A tryptophan sits in a helix of this target, a helix-turn-helix domain-containing protein from Escherichia, with other hydrophobic side chains nearby and a long, polar tail farther along the chain. Our binder is an 88-residue minibinder, and each mutant is compared with the best design so far, the reference. All structures and outcomes here come from computation, and none has been measured in an experiment.

Target sequence: MSDNNIIGIGEVARMFGVHRQTITKWLDSIPGFPQPFTPQVKGLHQKWYKHEITEYMERNKTRKSGRTTTDNI

Starting binder: MSIEEIVIEIFIRVGKEHGYRVSAIASDNGSPSFIEADVEIVDKETGLRIRRRAFIPKKEKPAEDTIKDFFSDVVPTLMAEKAKKESQ

Backbone model:
């Protein structure tokens, strides 16, 4: 139904909690990272189907341990 | 040292270099590529605090690059927005 929501690099970055420049780096450096469906041409904004991003993020979702560390000043 | 511990240590070290106190929880959720980090960041000068969830690559160098960009741009932007909101 709404599986065809289209998002730009800014929303992708917000979903991962990182800078948009970081997403640009990941396109070239992380195997299997979701690629924009738009051509990489001057003047065209990079676009994704949102479900490709959410499916990628959920594909590997298994809860494990974490740690809390505080820097004391 | 586990990758979770490495990521937390980078957050604390880089955050400190930028004038922040950092508390972080990192979870390896079985992803081949990413650690999820839930981070609370306190500006030592202003006392302002923010919380952010970030996905961090499971390799040390990309993780460090990501966290450096995070503290160089994402955090100051969020802190400035919060400071403006609270000053009114």
């Amino acid at each position: 139904m709404s599986d065809n929501n289209i998002i730009g690099i800014g929303e992708v970055a917000r979903m991962f909690g990182v800078h948009r420049q970081t997403i640009t780096k990941w396109l070239d450096s992380i195997p299997g990272f979701p690629q924009p469906f738009t051509p990489q041409v001057k003047g065209l904004h990079q676009k994704w189907y949102k479900h490709e991003i959410t499916e990628y993020m959920e594909r590997n979702k298994t809860r494990k341990s974490g740690r809390t560390t505080t820097d004391n000043i | 040292m586990s990758i979770e511990e490495i990521v937390i240590e980078i957050f604390i070290r880089v955050g400190k270099e930028h004038g922040y106190r950092v508390s972080a929880i990192a979870s390896d959720n079985g992803s081949p590529s990413f650690i999820e980090a839930d981070v609370e960041i306190v500006d030592k000068e202003t006392g302002l605090r923010i919380r952010r969830r970030a996905f961090i690559p499971k390799k040390e160098k990309p993780a460090e690059d990501t966290i450096k960009d995070f503290f160089s741009d994402v955090v100051p932007t969020l802190m400035a927005e919060k400071a403006k909101k609270e000053s009114q």

At the outset, binder F34 and P57 rest against that tryptophan, target W26. Binder F55 lies against target F16 and M57, while the binder's second helix meets target H19, T22 and K25.

## Mutant 1: S27W and S31W

Together, S27W and S31W are predicted to hurt binding. Binder S27, in the first strand, has no steady partner, and loop residue S31 leans on target N60. With tryptophan at both, the model finds no reliable pose. Bulk may be the trouble, but neither swap can be singled out, and both are dropped.

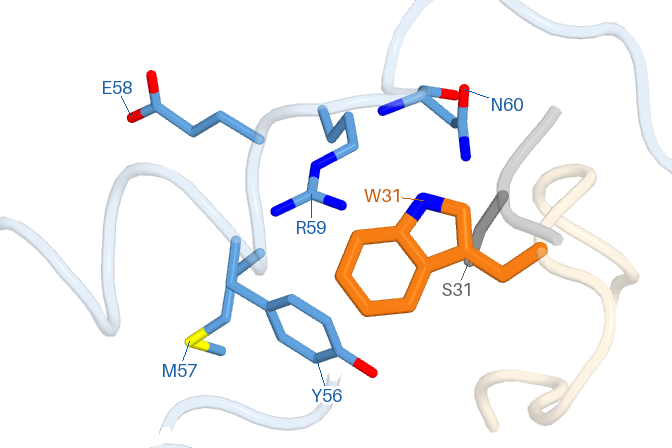
Binder S31W beside target Y56, R59 and N60, with the old side chain gray, the new one orange and target residues blue. Here and below, any dashes link polar atoms that lie close in one sampled model; the discussion ignores those that don't recur across predictions.

## Mutant 2: A26V and F55W

Put A26V and F55W into the binder, and predicted affinity rises. In the first strand, A26 only grazes the target's tail, whereas V26 makes a backbone hydrogen bond with target R67. Binder A24 also pairs with target T69. Valine favors extended structure, which may help the strands line up.

In the third strand, W55 keeps the old backbone bond to target F16 and the packing against F16 and M57, and its larger ring reaches N60. This becomes the reference.

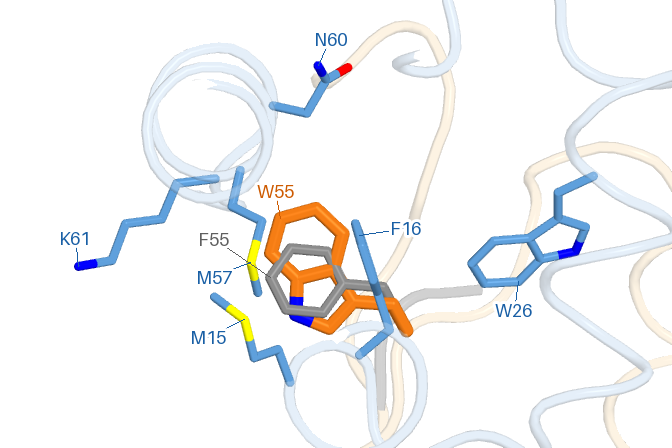
Binder F55W near target F16, M57 and N60.

## Mutant 3: F34Y and E36Q

There is reason to expect that F34Y and E36Q make binding much weaker. Both lie in the second strand, where F34 nestles among target W26, I30, F33, Y56 and N60, while E36 just brushes T62. The mutant has no dependable pose. A hydroxyl in that largely hydrophobic pocket is a plausible cause, though the lost charge could matter too. The reference stays.

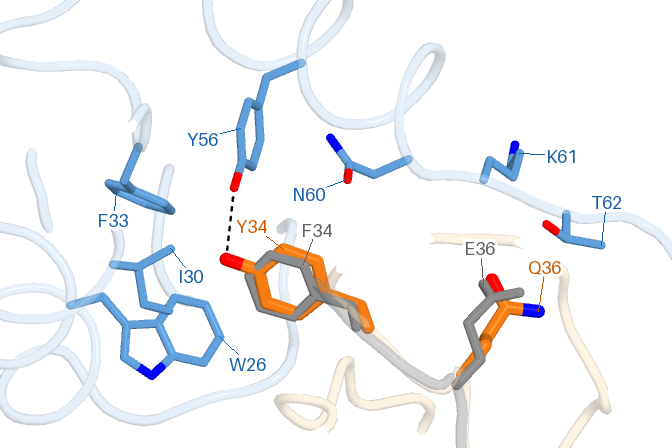
Binder F34Y and E36Q with target W26, I30, F33, Y56 and T62.

## Mutant 4: W55Y and P57F

If W55Y and P57F are tested, they should come out far behind the reference. The model can no longer place the binder with confidence. Tyrosine changes the ring lying against target F16 and M57, and phenylalanine may be too large for the spot where compact P57 meets target W26 and I30. Neither is kept.

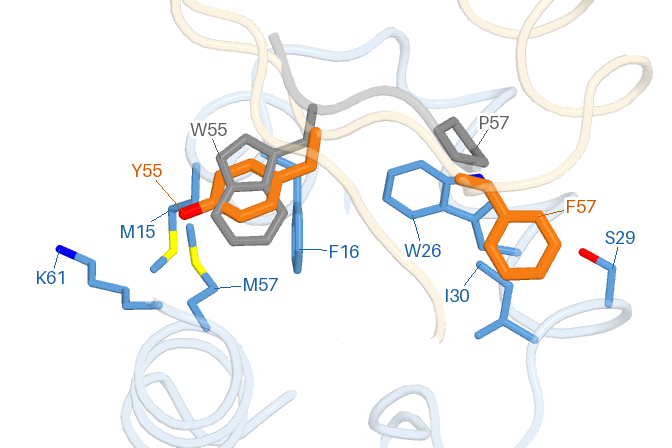
Binder W55Y and P57F with target F16, W26, I30 and M57.

## Mutant 5: S23R and S31Q

With S23R and S31Q, modelled binding improves. Binder S23 hardly reaches the tail from the first strand, but arginine is long and positive and forms a salt bridge with target D71. In the loop, Q31 trades serine's contact with target N60 for hydrogen bonds to the backbone of Y56 and R59. These gains appear to outweigh losses that include the bond from binder A24 to target T69. Both swaps carry forward.

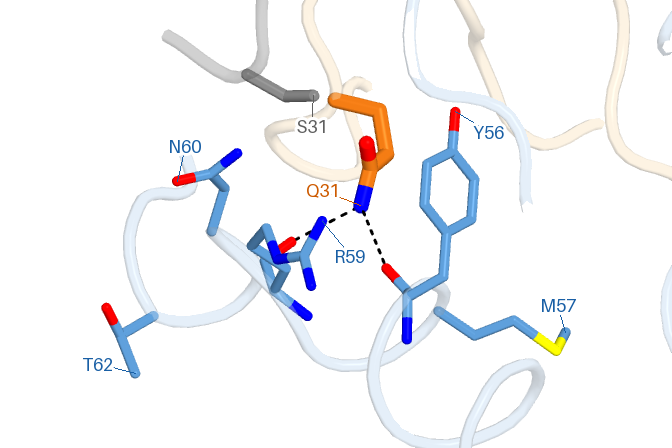
Binder S31Q near target Y56, R59 and N60.

## Mutant 6: I25Q, A54R and S72D

Add I25Q, A54R and S72D, and predicted affinity falls sharply. In the reference, binder I25 rests on target T69, A54 sits against G17, and S72 skims H19. No credible pose emerges for the mutant. Arginine could crowd the close approach to G17, but three changes at once leave the cause open, and all are discarded.

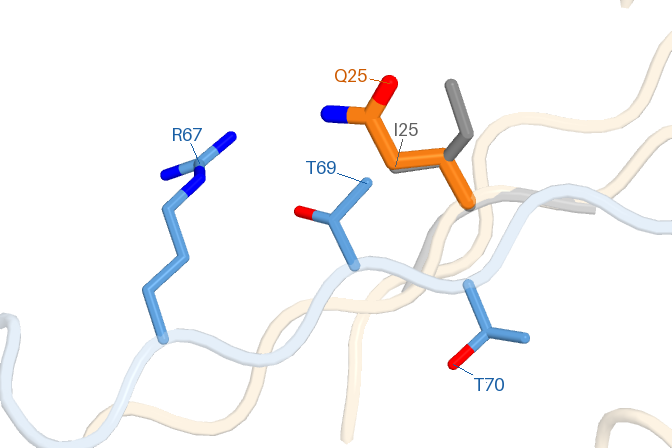
Binder I25Q, overlaid on the reference pose, with target R67, T69 and T70.

## Mutant 7: I8L and A54R

Expect I8L and A54R to weaken binding greatly. Again the model settles on no trustworthy pose. Binder I8, in the first helix, only grazes target T70, and leucine is a mild replacement. Suspicion therefore falls on A54R, shared with the previous mutant, although it is never tried alone. The reference holds.

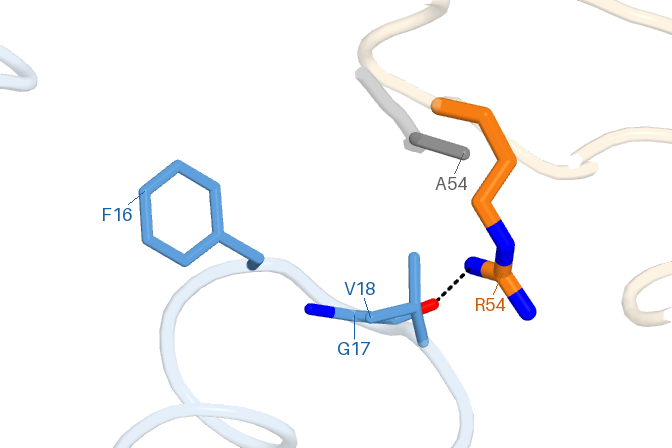
Binder A54R beside target F16, G17 and V18.

## Mutant 8: R53H, P62L and D69E

A mutant with R53H, P62L and D69E should finish ahead of the reference. In the second helix, P62 has no steady contact, while L62 lays its hydrophobic side chain on target S29 and I30. Binder E69 keeps aspartate's salt bridge with target K25 and, being one carbon longer, also hydrogen-bonds to the side chain and backbone of T22.

Binder H53, like the arginine before it, scarcely meets target F16 and G17. The helix swaps look the likelier contributors, and all three join the reference.

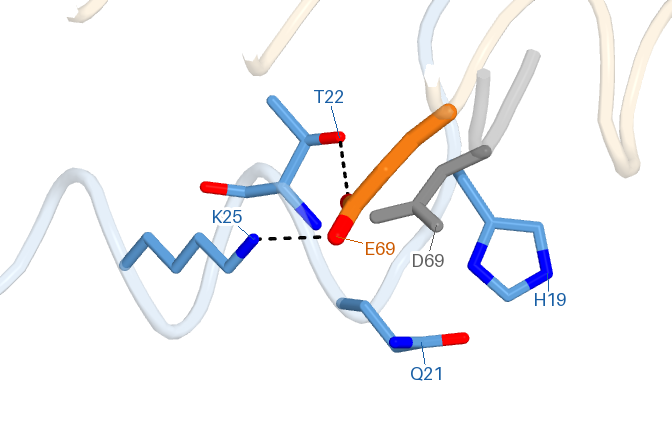
Binder D69E with target H19, T22 and K25.

## Mutant 9: R21D, R49W and R52Q

The combination of R21D, R49W and R52Q is computed to neither help nor hurt binding. Binder strand positions 21 and 49 have no steady partner before or after, and position 52 stays at the fringe of target G17. That distance probably explains why such large chemical changes matter so little. None is adopted.

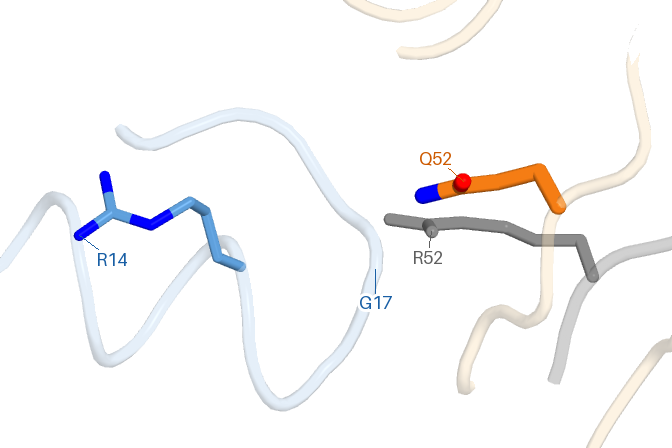
Binder R52Q near target R14 and G17.

## Mutant 10: Q31L and A54Q

When Q31L and A54Q go in, predicted affinity drops steeply. Leucine's side chain cannot make the hydrogen bond that binder Q31 offers to the backbone of target Y56, and it barely stays in contact. Binder Q54 gains a bond to the backbone of target G17, yet binder V74 loses V18 and H19. A longer residue at 54 may push this region out of place. The reference is unchanged.

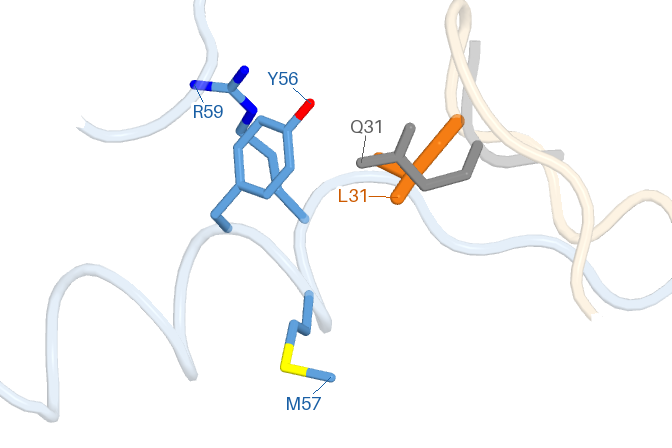
Binder Q31L with target Y56, M57 and R59.

## Mutant 11: R21W and V26W

R21W and V26W can be expected to make binding far weaker. Position 21 is still without a steady partner. Binder V26, by now packed against target T68 and bonded to its backbone, gives way to a tryptophan that merely skims R67. Binder N29 also loses its backbone bond with target T62. The big ring seems to disrupt strand pairing, and both swaps are dropped.

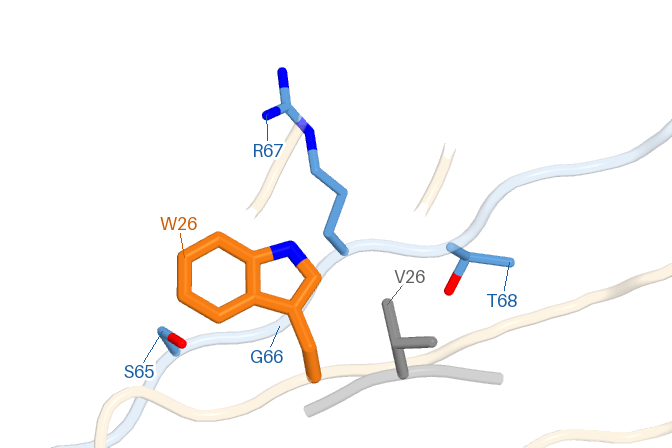
Binder V26W along target S65, G66, R67 and T68.

## Mutant 12: I8G, I12L and I25T

If I8G, I12L and I25T are tested, they should beat the reference. In the first helix, G8 gives up isoleucine's packing on target T68, T69 and T70, while L12 goes from a glancing touch to lying against T70, D71 and N72. Removing bulk at 8 may let the tail settle closer to 12.

Binder T25 keeps isoleucine's strand-friendly branching, rests on target R67 and adds a hydrogen bond to T69. Binder V22 also gains a backbone bond with target N72. The trio becomes the reference.

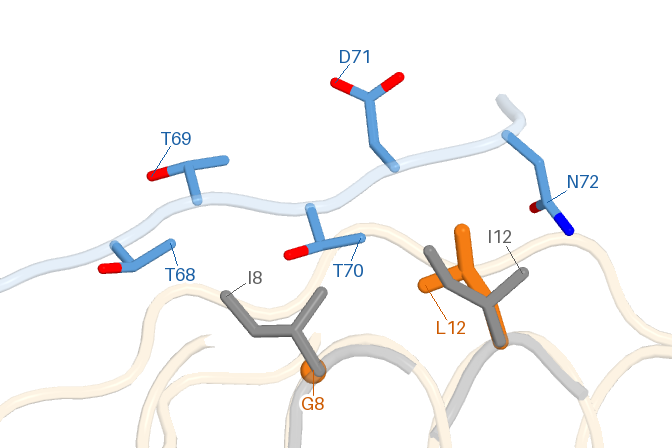
Binder I12L and I8G with target T68, T69, T70, D71 and N72.

## Mutant 13: R23L and D73I

The pair R23L and D73I is predicted to hurt binding badly. Binder L23 touches target T68 but forfeits arginine's salt bridge with D71, and nearby T25 loses its bond to target T69. In the second helix, I73 packs against target V18 and H19 but cannot hydrogen-bond to H19 as aspartate does. Hydrophobic contact seems a poor trade here, so the reference stays.

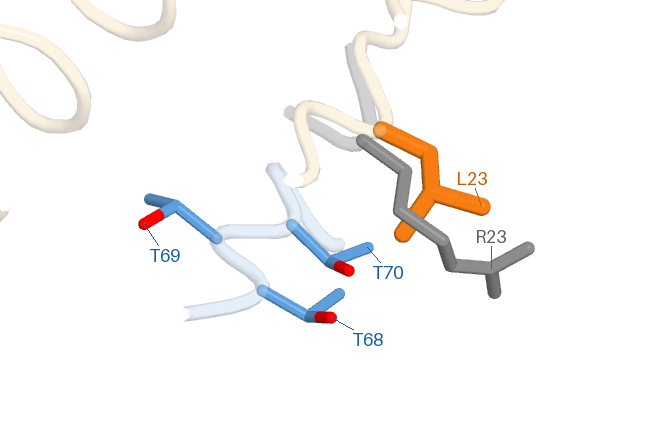
Binder R23L, with the old binder overlaid on the new pose, near target T68, T69 and T70.

## Mutant 14: Q31S and S72L

Put in Q31S and S72L, and predicted affinity holds. Binder S31 replaces glutamine's bond to the backbone of target Y56 with bonds to N60, suggesting that either polar residue can serve. Binder L72 adds packing on target H19 where serine has no steady contact, but contacts elsewhere come and go. Neither swap is kept.

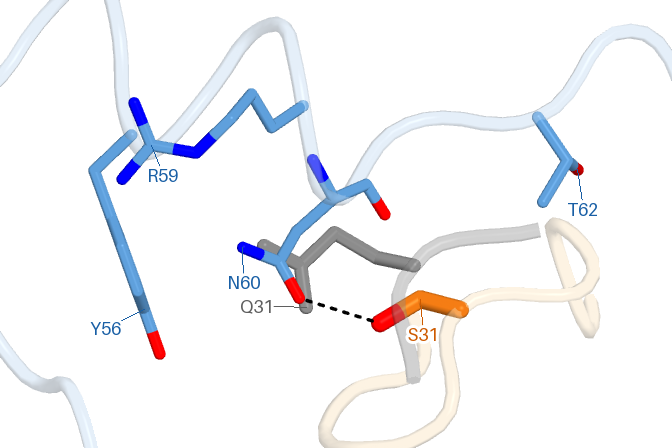
Binder Q31S with target Y56, R59 and N60.

## Mutant 15: S27E and S72L

There is reason to expect that S27E and S72L leave binding about where it is. Binder S27 only brushes the tail, whereas E27 forms salt bridges with target K64 and R67, and L72 again meets H19. However, binder D73 loses its bond to target H19, and L62 slips off I30. The gains and losses may cancel, and the reference stands.

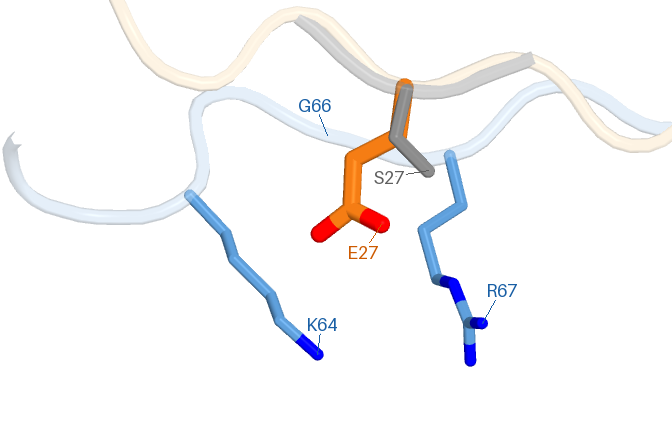
Binder S27E near target K64, G66 and R67.

## Mutant 16: F34N, R49K and D65G

Tested together, F34N, R49K and D65G should land far behind the reference. Binder N34 hydrogen-bonds to target Y56 but gives up the ring's packing against W26, I30, F33 and Y56. Positions 49 and 65 lose only faint contacts, with target I73 and K25. The emptied pocket is the likeliest cause, though glycine may also loosen the second helix. These swaps are discarded.

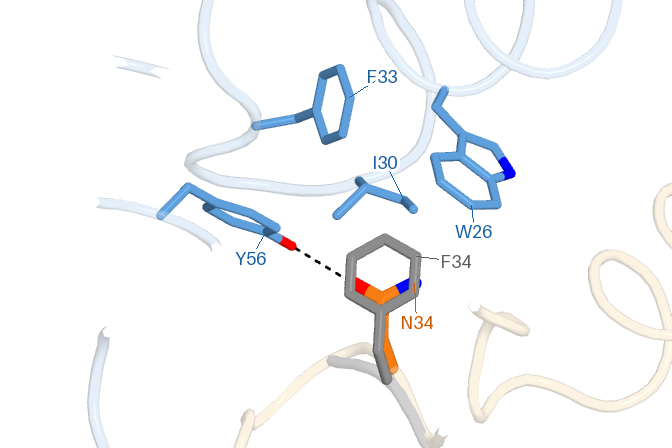
Binder F34N among target W26, I30, F33 and Y56.

## What this target wants

The best design is mutant 12, which has a confidently modelled interface and is predicted to bind far better than the start. It carries I8G, I12L, S23R, I25T, A26V, S31Q, R53H, F55W, P62L and D69E.

Final binder: MSIEEIVGEIFLRVGKEHGYRVRATVSDNGQPSFIEADVEIVDKETGLRIRRHAWIPKKEKLAEDTIKEFFSDVVPTLMAEKAKKESQ

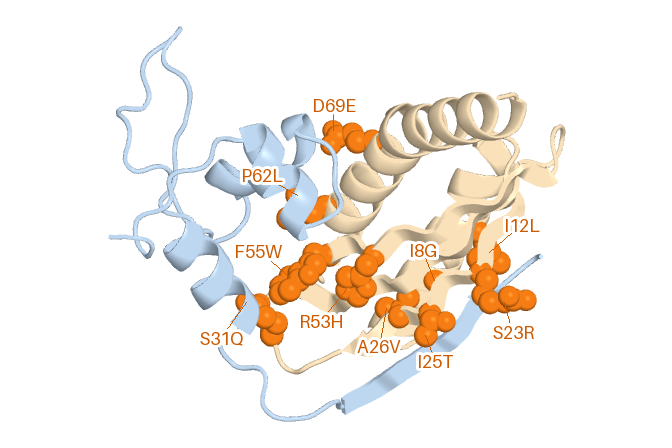
The whole final complex, with the target pale blue, the binder pale orange and side chains that differ from the start as orange spheres.

The predictions favor hydrophobic cover around target W26, I30 and F16, supplied by binder F34, W55, P57 and L62. Along the tail, they favor backbone pairing through binder V22, A24, V26 and D28, supported by L12, a hydroxyl at 25 and a positive charge at 23 facing target D71. They also favor a hydrogen-bonding residue at binder 31, glutamate at 69 for target T22 and K25, and aspartate at 73 for target H19.

Because the swaps come in groups, the warnings are inferences. The predictions argue against polar groups at binder 34, large side chains at 26, 54 and 57, and hydrophobic replacements at 23, 31 and 73. Extra contacts from binder 27 and 72 bring no predicted gain in the combinations tried.